Designing a minibinder against Deinococcus hemoglobin

The target is hemoglobin from Deinococcus, possibly a single domain of it.

Target sequence: MLLTLAPHPDWPEAAPPTRAALGQAVGLLLPHDGQPAAALLGQPERWGDLQFLTSALRRGVPVLGWGSGAALLGRALGARVHVGELDWSEAPRGAQVERWKAARPQLWQSGRALAWAGTELPREVRDRFLAALPAWADRWPVLPSKRSAARRSCTPC

Starting binder sequence: GERVRAIIFDEDGDELFDIEAPPSELSSDFEVLDYDPSTNSLLLRYKVNGRTFYILVEFLRERRRQ

Folding the sequences together gives this model.
């Protein structure tokens, strides 16, 4: 099951985060929502989502964050967040920074967490994240043996 | 301007969030539990939807700019 902290039109299949869904989560999305990270201090109704994110990371659930979501993800992994027109995070300790925009990490990976600093998620980053998920929904390989066949789902096994 | 460092914890004591912000970003709905003048820190509590959160707010002086 693919989960998201905020609905996004490009991900209609992603479900809201519930405690029950966390045990079956194959991935978690942190979309850009345009909110400054500091605004969370005035929005305590959203802190359950922070608790969910922390739990997902602790369980090793793959996480994809972009724009404001990337800054939130970086903070959740212990990286410093800098306030600006769009908040941005340093890369977490030990992360692989694969692209830079000036002196700022643009694309970084820390374990199963993948972050894109821009507000629009590139298709290749989306496809990379989806390819890294642990299972998919309804494919079974068709080869001479029955092991080449599997049942369908869009994400989880 | 004046800044705070706010750290949000869940009821099990796990840190959820840590950010520096202007004090105006803090909600007025928090319950004040304690103030420690030696660290200039305020301890707050918030309950929502059956969950309890704690917030530690350190008031930062401009000595970092002095």
């Amino acid at each position: 099951m693919l989960l998201t902290l905020a609905p996004h039109p490009d991900w209609p299949e992603a479900a809201p985060p519930t405690r029950a869904a966390l045990g079956q989560a194959v991935g978690l999305l942190l979309p850009h929502d345009g909110q400054p990270a500091a605004a969370l201090l005035g929005q305590p109704e959203r802190w359950g989502d922070l608790q969910f994110l922390t739990s997902a990371l602790r369980r090793g659930v793959p996480v994809l964050g972009w724009g404001s979501g990337a800054a939130l993800l970086g903070r959740a992994l212990g990286a410093r967040v800098h306030v600006g027109e769009l908040d941005w995070s340093e890369a977490p300790r030990g992360a692989q920074v694969e692209r830079w925009k000036a002196a700022r990490p643009q694309l970084w990976q820390s374990g199963r967490a993948l972050a894109w600093a821009g507000t629009e998620l590139p298709r290749e980053v989306r496809d990379r994240f989806l390819a890294a998920l642990p299972a998919w929904a309804d494919r079974w390989p068709v080869l001479p043996s029955k092991r080449s066949a599997a049942r369908r789902s869009c994400t989880p096994c | 301007g004046e800044r705070v460092r706010a750290i949000i914890f869940d009821e099990d004591g796990d840190e959820l969030f840590d950010i520096e912000a202007p004090p105006s970003e803090l909600s007025s709905d928090f319950e004040v539990l304690d103030y420690d003048p030696s660290t200039n820190s305020l301890l707050l509590r918030y309950k929502v939807n059956g969950r309890t959160f704690y917030i530690l707010v350190e008031f930062l002086r401009e000595r970092r700019r002095q």

All structures and effects on binding described here are computed, and none is measured.

1. Problem: Should Phe30→Val in the binder be avoided? Solution: Not necessarily; it is predicted to be neutral against the reference, the best design so far, which here is the starting binder. Phe30 sits in a loop and rests against target Pro44 and Trp47. The smaller valine has no lasting contact with the target, but binder Tyr46 now reaches target Trp47 and binder Val48 reaches target Pro44, which may compensate. The reference is unchanged.

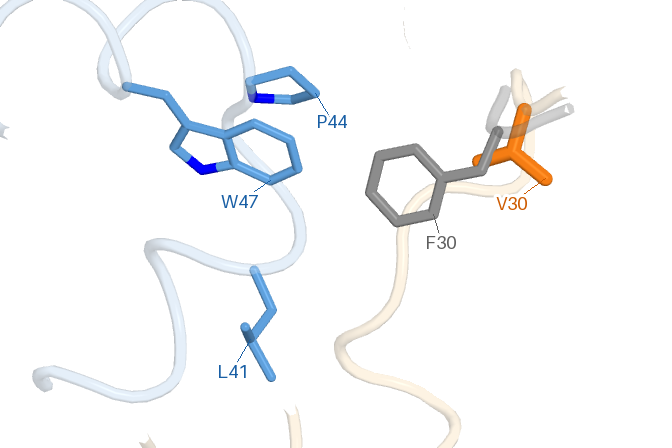
Phe30→Val beside target Leu41, Pro44 and Trp47, with the old side chain gray, the new one orange and target residues blue. In every panel, a dashed line is a polar contact in that particular model; the text goes by what most predictions agree on, which may be fewer bonds.

2. Problem: Could Ile19→Lys give the binder a tighter hold on the target? Solution: No, a looser hold is predicted. Ile19, on strand 2, touches target Ala37 and Leu41, whereas the lysine variant cannot be placed reliably on the target. Target Arg75 lies against the same strand, so repulsion between positive charges is a possible cause. Ile19 stays.

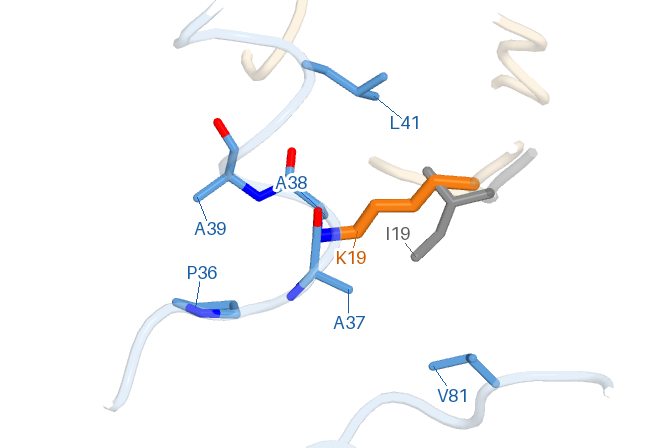
Ile19→Lys overlaid on the earlier pose, near target Ala37, Ala38, Ala39 and Leu41.

3. Problem: Does Ile19→Trp in the binder compromise binding? Solution: Yes, predicted binding is severely compromised. No trustworthy arrangement of the complex emerges, so the new contacts are unknown. The large, rigid indole may simply not fit where isoleucine meets target Ala37 and Leu41. The variant is set aside.

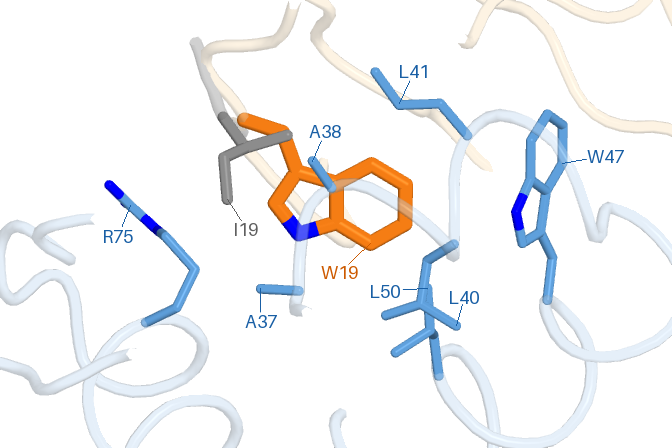
Ile19→Trp overlaid on the earlier pose, near target Ala37, Leu40, Leu41 and Arg75.

4. Problem: Is complex formation favoured or disfavoured by Ala21→Val in the binder? Solution: Strongly disfavoured, in the prediction. Ala21, on strand 2, only grazes target Ala38 and Leu41, and with valine the binder's placement becomes uncertain. Light contact need not mean spare room, and a branched side chain may crowd this spot. Alanine is kept.

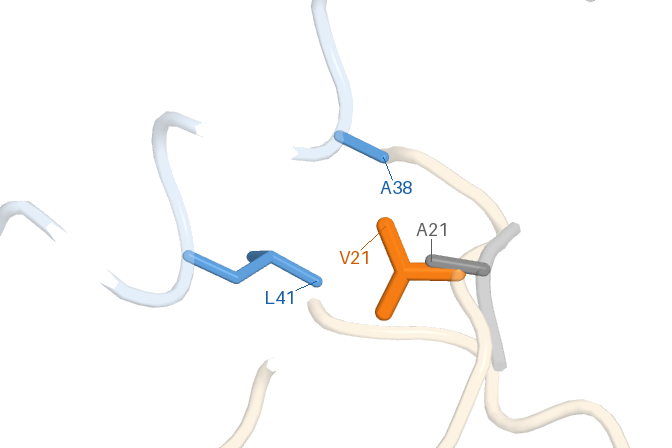
Ala21→Val overlaid on the earlier pose, with target Ala38 and Leu41.

5. Problem: Should the binder's Ile8→Glu variant bind worse than the reference? Solution: Yes, it is expected to bind far worse. Ile8, on strand 1, lies against target Trp47, while the glutamate variant has no dependable modelled position. Burying a carboxylate against that ring would probably strip it of water without supplying an opposite charge. The replacement is dropped.

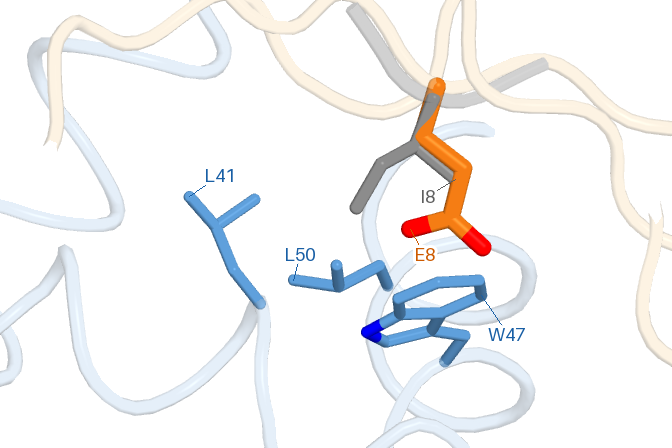
Ile8→Glu overlaid on the earlier pose, with target Leu41, Trp47 and Leu50.

6. Problem: What happens to affinity when Arg51→Lys is introduced into the binder? Solution: Predicted affinity holds steady. Binder Arg51, on strand 5, just brushes target Gly48 and Gln51, and the lysine forms a hydrogen bond to that glutamine. Such a bond may add little because water can satisfy both partners too. The reference stands.

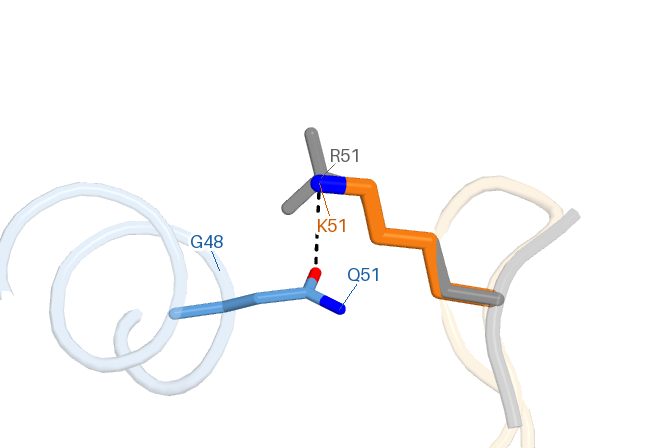
Arg51→Lys with target Gly48 and Gln51, the old binder overlaid on the new pose.

7. Problem: Should Glu25→Ala in the binder be avoided? Solution: Not necessarily; the computed effect is neutral. Glu25, in a loop, touches target Ala38 and Leu41, and its backbone hydrogen-bonds to the backbone of target Gly42. Alanine gives up only the Ala38 contact, which suggests that the carboxylate contributes little here. The reference keeps Glu25.

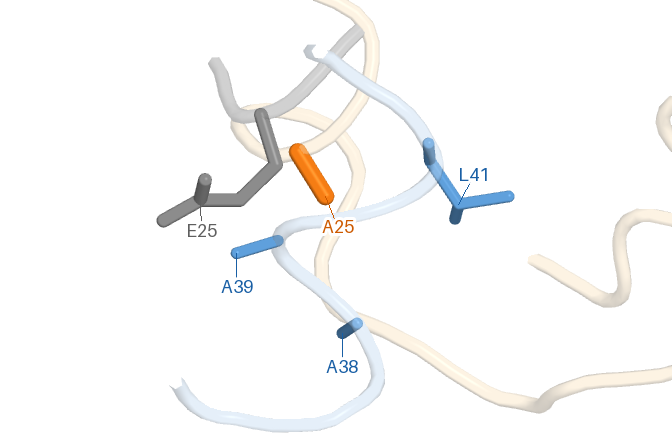
Glu25→Ala with target Ala38, Ala39 and Leu41.

8. Problem: Could Glu15→Leu give the binder a tighter hold on the target? Solution: No, the modelled hold stays similar. At this loop position, glutamate and leucine both merely skim target Thr54 and Arg75, so the leucine probably buries little surface. A new contact between binder Ile19 and target Val83 brings no evident benefit. The replacement is not carried forward.

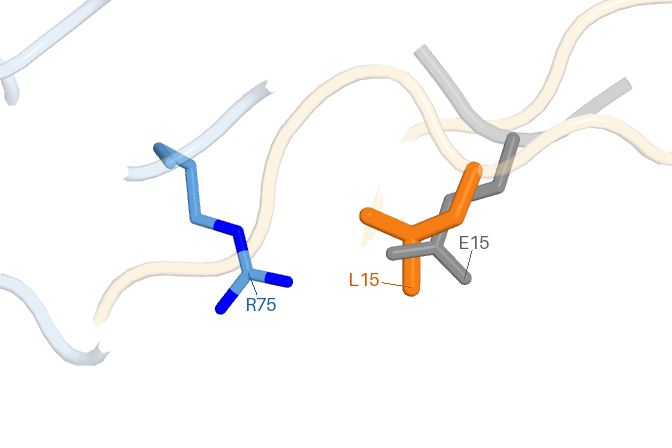
Glu15→Leu with target Arg75.

9. Problem: Does Ile8→Leu in the binder compromise binding? Solution: It doesn't; it is predicted to strengthen it. Leucine lies against target Trp47 as isoleucine does, but the surrounding contacts rearrange. Binder Phe17 gains target Leu41, binder Tyr46 moves from target Pro44 to Trp47, and binder Val48 picks up target Pro44, while binder Phe30 leaves target Trp47. Moving the side chain's branch one carbon outward may let this hydrophobic cluster settle more snugly. This variant becomes the reference.

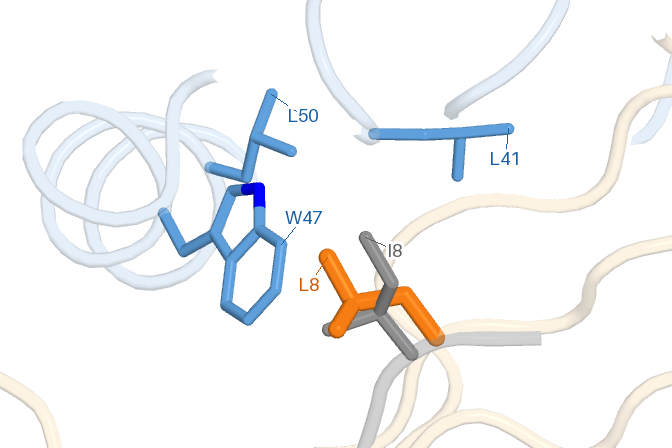
Ile8→Leu with target Leu41, Trp47 and Leu50.

10. Problem: Is complex formation favoured or disfavoured by Ile55→Leu in the binder? Solution: Neither; predicted formation is about the same. Ile55, on strand 5, contacts target Trp47, whereas leucine makes only a glancing contact with target Leu41. Binder Phe17 also loses target Ala37 and Arg75. These contacts appear dispensable, perhaps because other binder residues still cover the tryptophan. Ile55 remains.

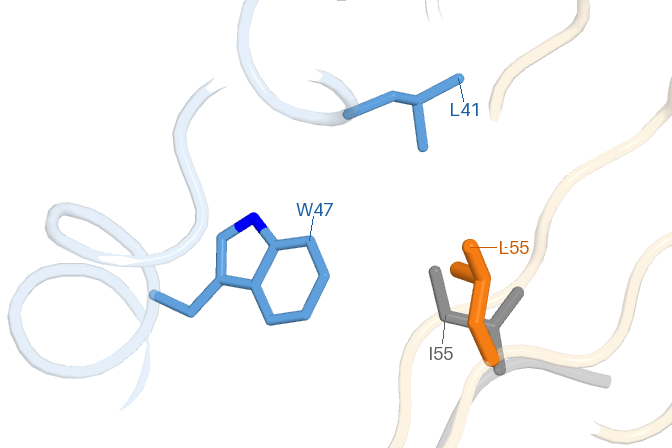
Ile55→Leu with target Leu41 and Trp47.

11. Problem: Should the binder's Asp18→Glu variant bind worse than the reference? Solution: Yes, far worse by prediction. Asp18, on strand 2, rests against target Arg75, and with glutamate this becomes a backbone hydrogen bond. Binder Tyr46 regains target Pro44, but binder Glu15 loses a salt bridge to target Arg75, binder Phe17 loses target Ala37, and binder Ser27 loses target Pro44. With charge unchanged, the extra length may be responsible, though the contacts do not clearly explain so large a drop. Asp18 stays.

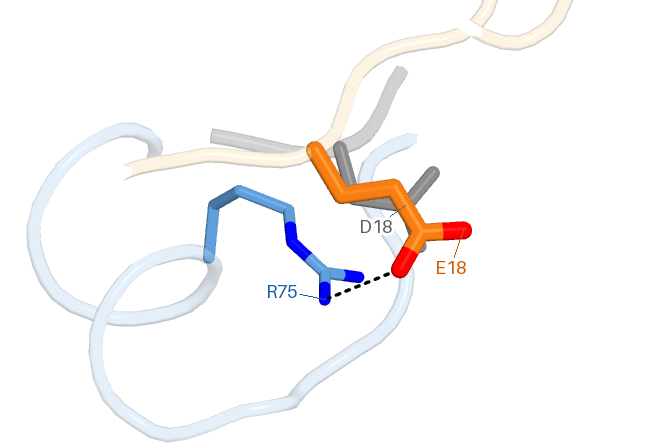
Asp18→Glu with target Arg75.

12. Problem: What happens to affinity when Tyr46→Trp is introduced into the binder? Solution: Predicted affinity falls steeply. Tyr46, on strand 4, sits against target Trp47, and the variant yields no reliable complex. Both side chains are aromatic, so the likely difficulty is fitting a larger ring system into an already filled cluster. Tyrosine is retained.

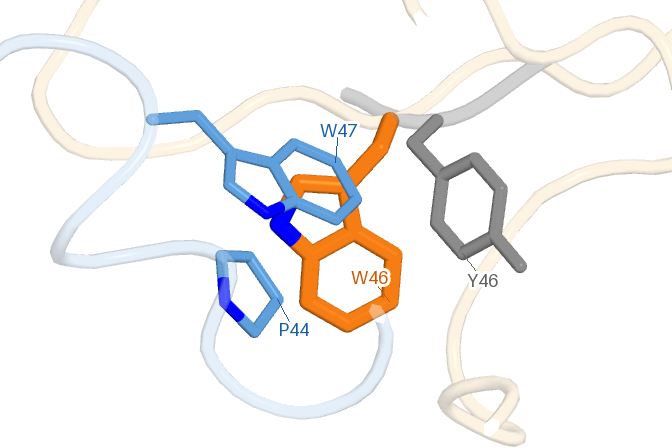
Tyr46→Trp with target Pro44 and Trp47.

13. Problem: Should Ile19→Glu in the binder be avoided? Solution: No, it greatly boosts predicted binding. In the reference, Ile19 touches target Ala37, Ala38 and Leu41. Glutamate instead lies against target Ala39, Leu40 and Arg75, hydrogen-bonds to the backbone of target Leu40 and Leu41, and forms a salt bridge with that arginine. The site looks hydrophobic from its side chains, yet backbone amides and a nearby positive charge can suit a carboxylate well, which would also fit lysine's poor showing. Binder Phe17 trades target Ala37 for Trp47. The gains apparently outweigh losing binder Asp10's hydrogen bond to target Gln51 and binder Glu15's salt bridge to target Arg75. This variant, which also carries Leu8, becomes the reference.

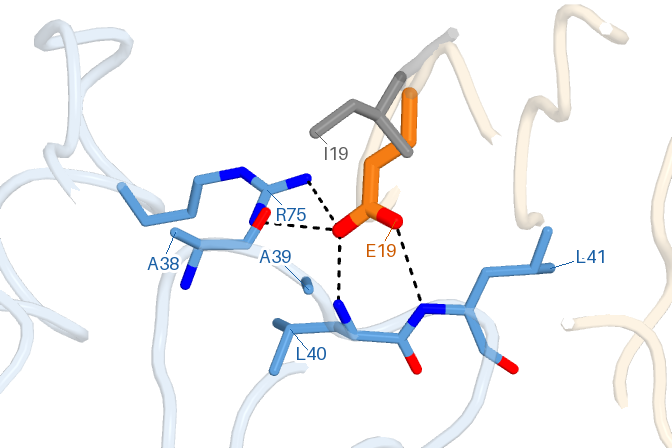
Ile19→Glu with target Ala39, Leu40, Leu41 and Arg75, the old binder overlaid on the new pose.

14. Problem: Could Arg51→Asn give the binder a tighter hold on the target? Solution: No, the predicted hold stays similar. In this reference, binder Arg51 touches target Gly48 and hydrogen-bonds to target Gln51, and the shorter asparagine maintains neither contact. Together with the lysine variant, this suggests that the position adds little. The reference is unchanged.

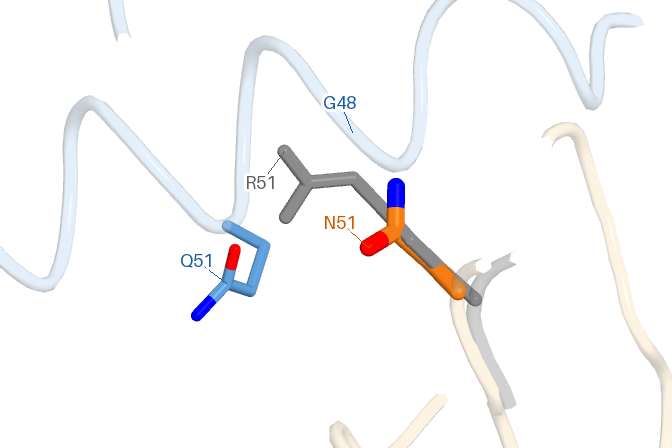
Arg51→Asn with target Gly48 and Gln51.

15. Problem: Does Asp14→Phe in the binder compromise binding? Solution: No, computed binding is intact. Asp14, in a loop, forms a salt bridge with target Arg58, and phenylalanine leans on the same residue. An aromatic ring can pair favourably with arginine, so one interaction may stand in for the other. Asp14 is kept.

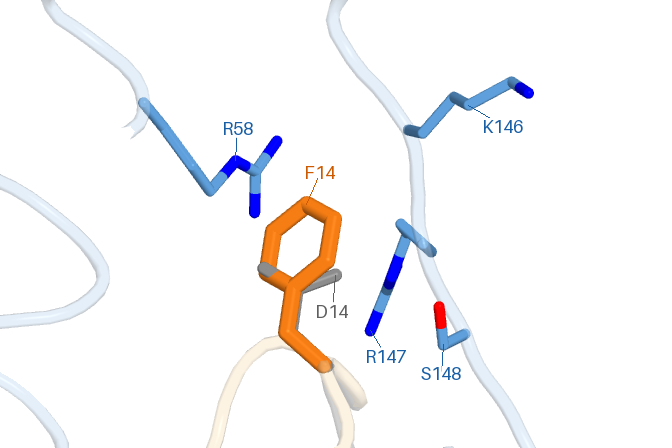
Asp14→Phe with target Arg58, Lys146, Arg147 and Ser148, the old binder overlaid on the new pose.

16. Problem: Is complex formation favoured or disfavoured by Phe17→Leu in the binder? Solution: Neither; modelled formation is essentially unaffected. Phe17, on strand 2, nestles among target Leu40, Leu41, Trp47 and Leu50, and leucine keeps all but the tryptophan. The binder shifts, so that its Asp10 hydrogen-bonds to target Gln51 and its Glu25 backbone to the backbone of target Gly42. Binder Glu19 gains packing against target Leu41 but loses target Ala39 and Leu40, including the hydrogen bond to the latter. Gains and losses seem to cancel, and Phe17 stays.

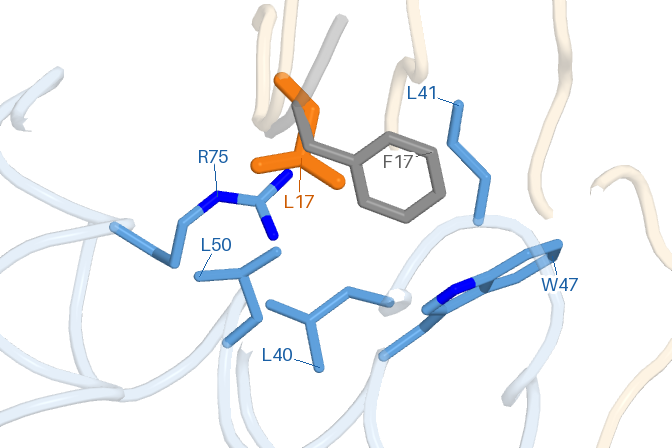
Phe17→Leu with target Leu40, Leu41, Trp47 and Leu50.

17. Problem: Should the binder's Glu25→Pro variant bind worse than the reference? Solution: Yes, it is predicted to bind much worse. Glu25 touches target Leu41, while proline makes no persistent contact. Binder Glu19 also gains packing against target Leu41 and loses it against target Arg75. Since alanine is tolerated at position 25 in the starting binder, proline's constrained backbone, which may distort the loop, is a likelier cause than the missing charge. The variant is set aside.

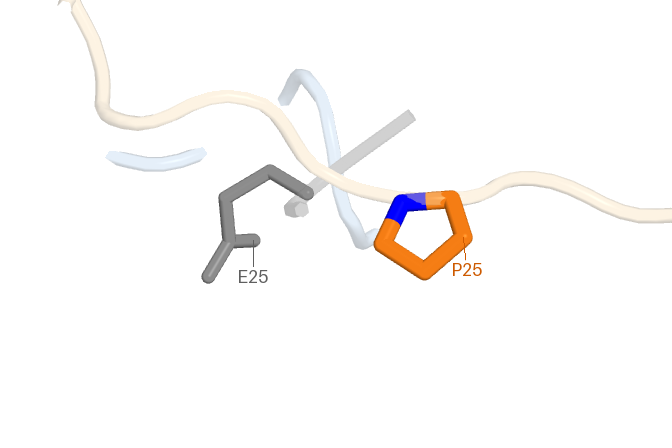
Glu25→Pro, with the old binder overlaid on the new pose and no target residue near enough to draw.

18. Problem: What happens to affinity when Glu15→Ile is introduced into the binder? Solution: Predicted affinity falls. Neither the reference's glutamate nor the isoleucine keeps in touch with the target from this loop, so the contacts do not explain the result. Glu15 stays.

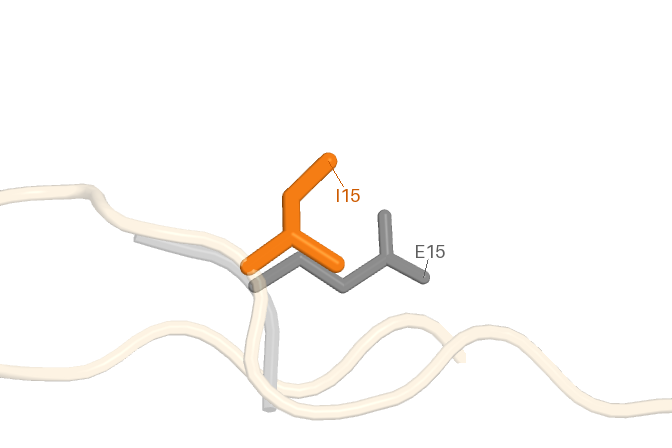
Glu15→Ile, with no target residue near enough to draw.

The best design overall is Ile8→Leu/Ile19→Glu. It is predicted to bind far better than the starting binder, and its interface is modelled with confidence.

Final binder sequence: GERVRAILFDEDGDELFDEEAPPSELSSDFEVLDYDPSTNSLLLRYKVNGRTFYILVEFLRERRRQ

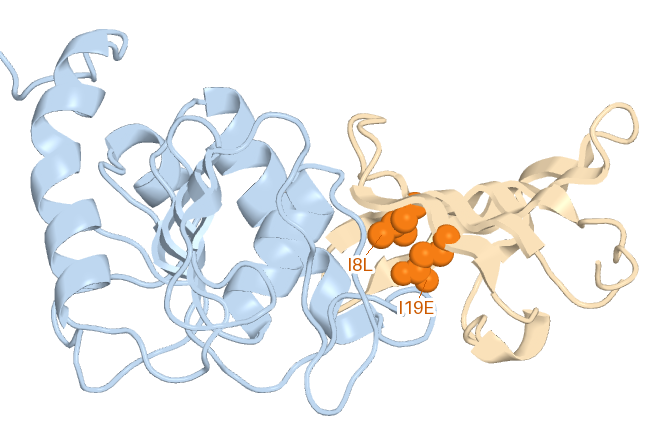
The whole final complex, with the target pale blue, the binder pale orange and the side chains that differ from the start as orange spheres.

The predictions favour a binder that covers target Leu40, Leu41, Pro44, Trp47 and Leu50 with closely fitting hydrophobic side chains. Binder Leu8, Phe17, Tyr46, Val48, Phe53 and Ile55 surround target Trp47, binder Ala6, Phe17, Glu25 and Leu26 meet target Leu41, and binder Leu16 lies on target Leu50. Leucine is preferred to isoleucine at binder position 8 and is tolerated at 17 and 55. Beside this patch, the largest predicted gain comes from glutamate at binder position 19, which engages both the target's loop backbone and its Arg75. Binder positions 14, 30 and 51 accept the replacements tried without benefit.

On the binder, the predictions disfavour glutamate at position 8, lysine or tryptophan at 19, proline at 25 and isoleucine at 15. They also favour keeping Asp18, Ala21 and Tyr46, where even a chemically similar but larger side chain costs a great deal of predicted binding.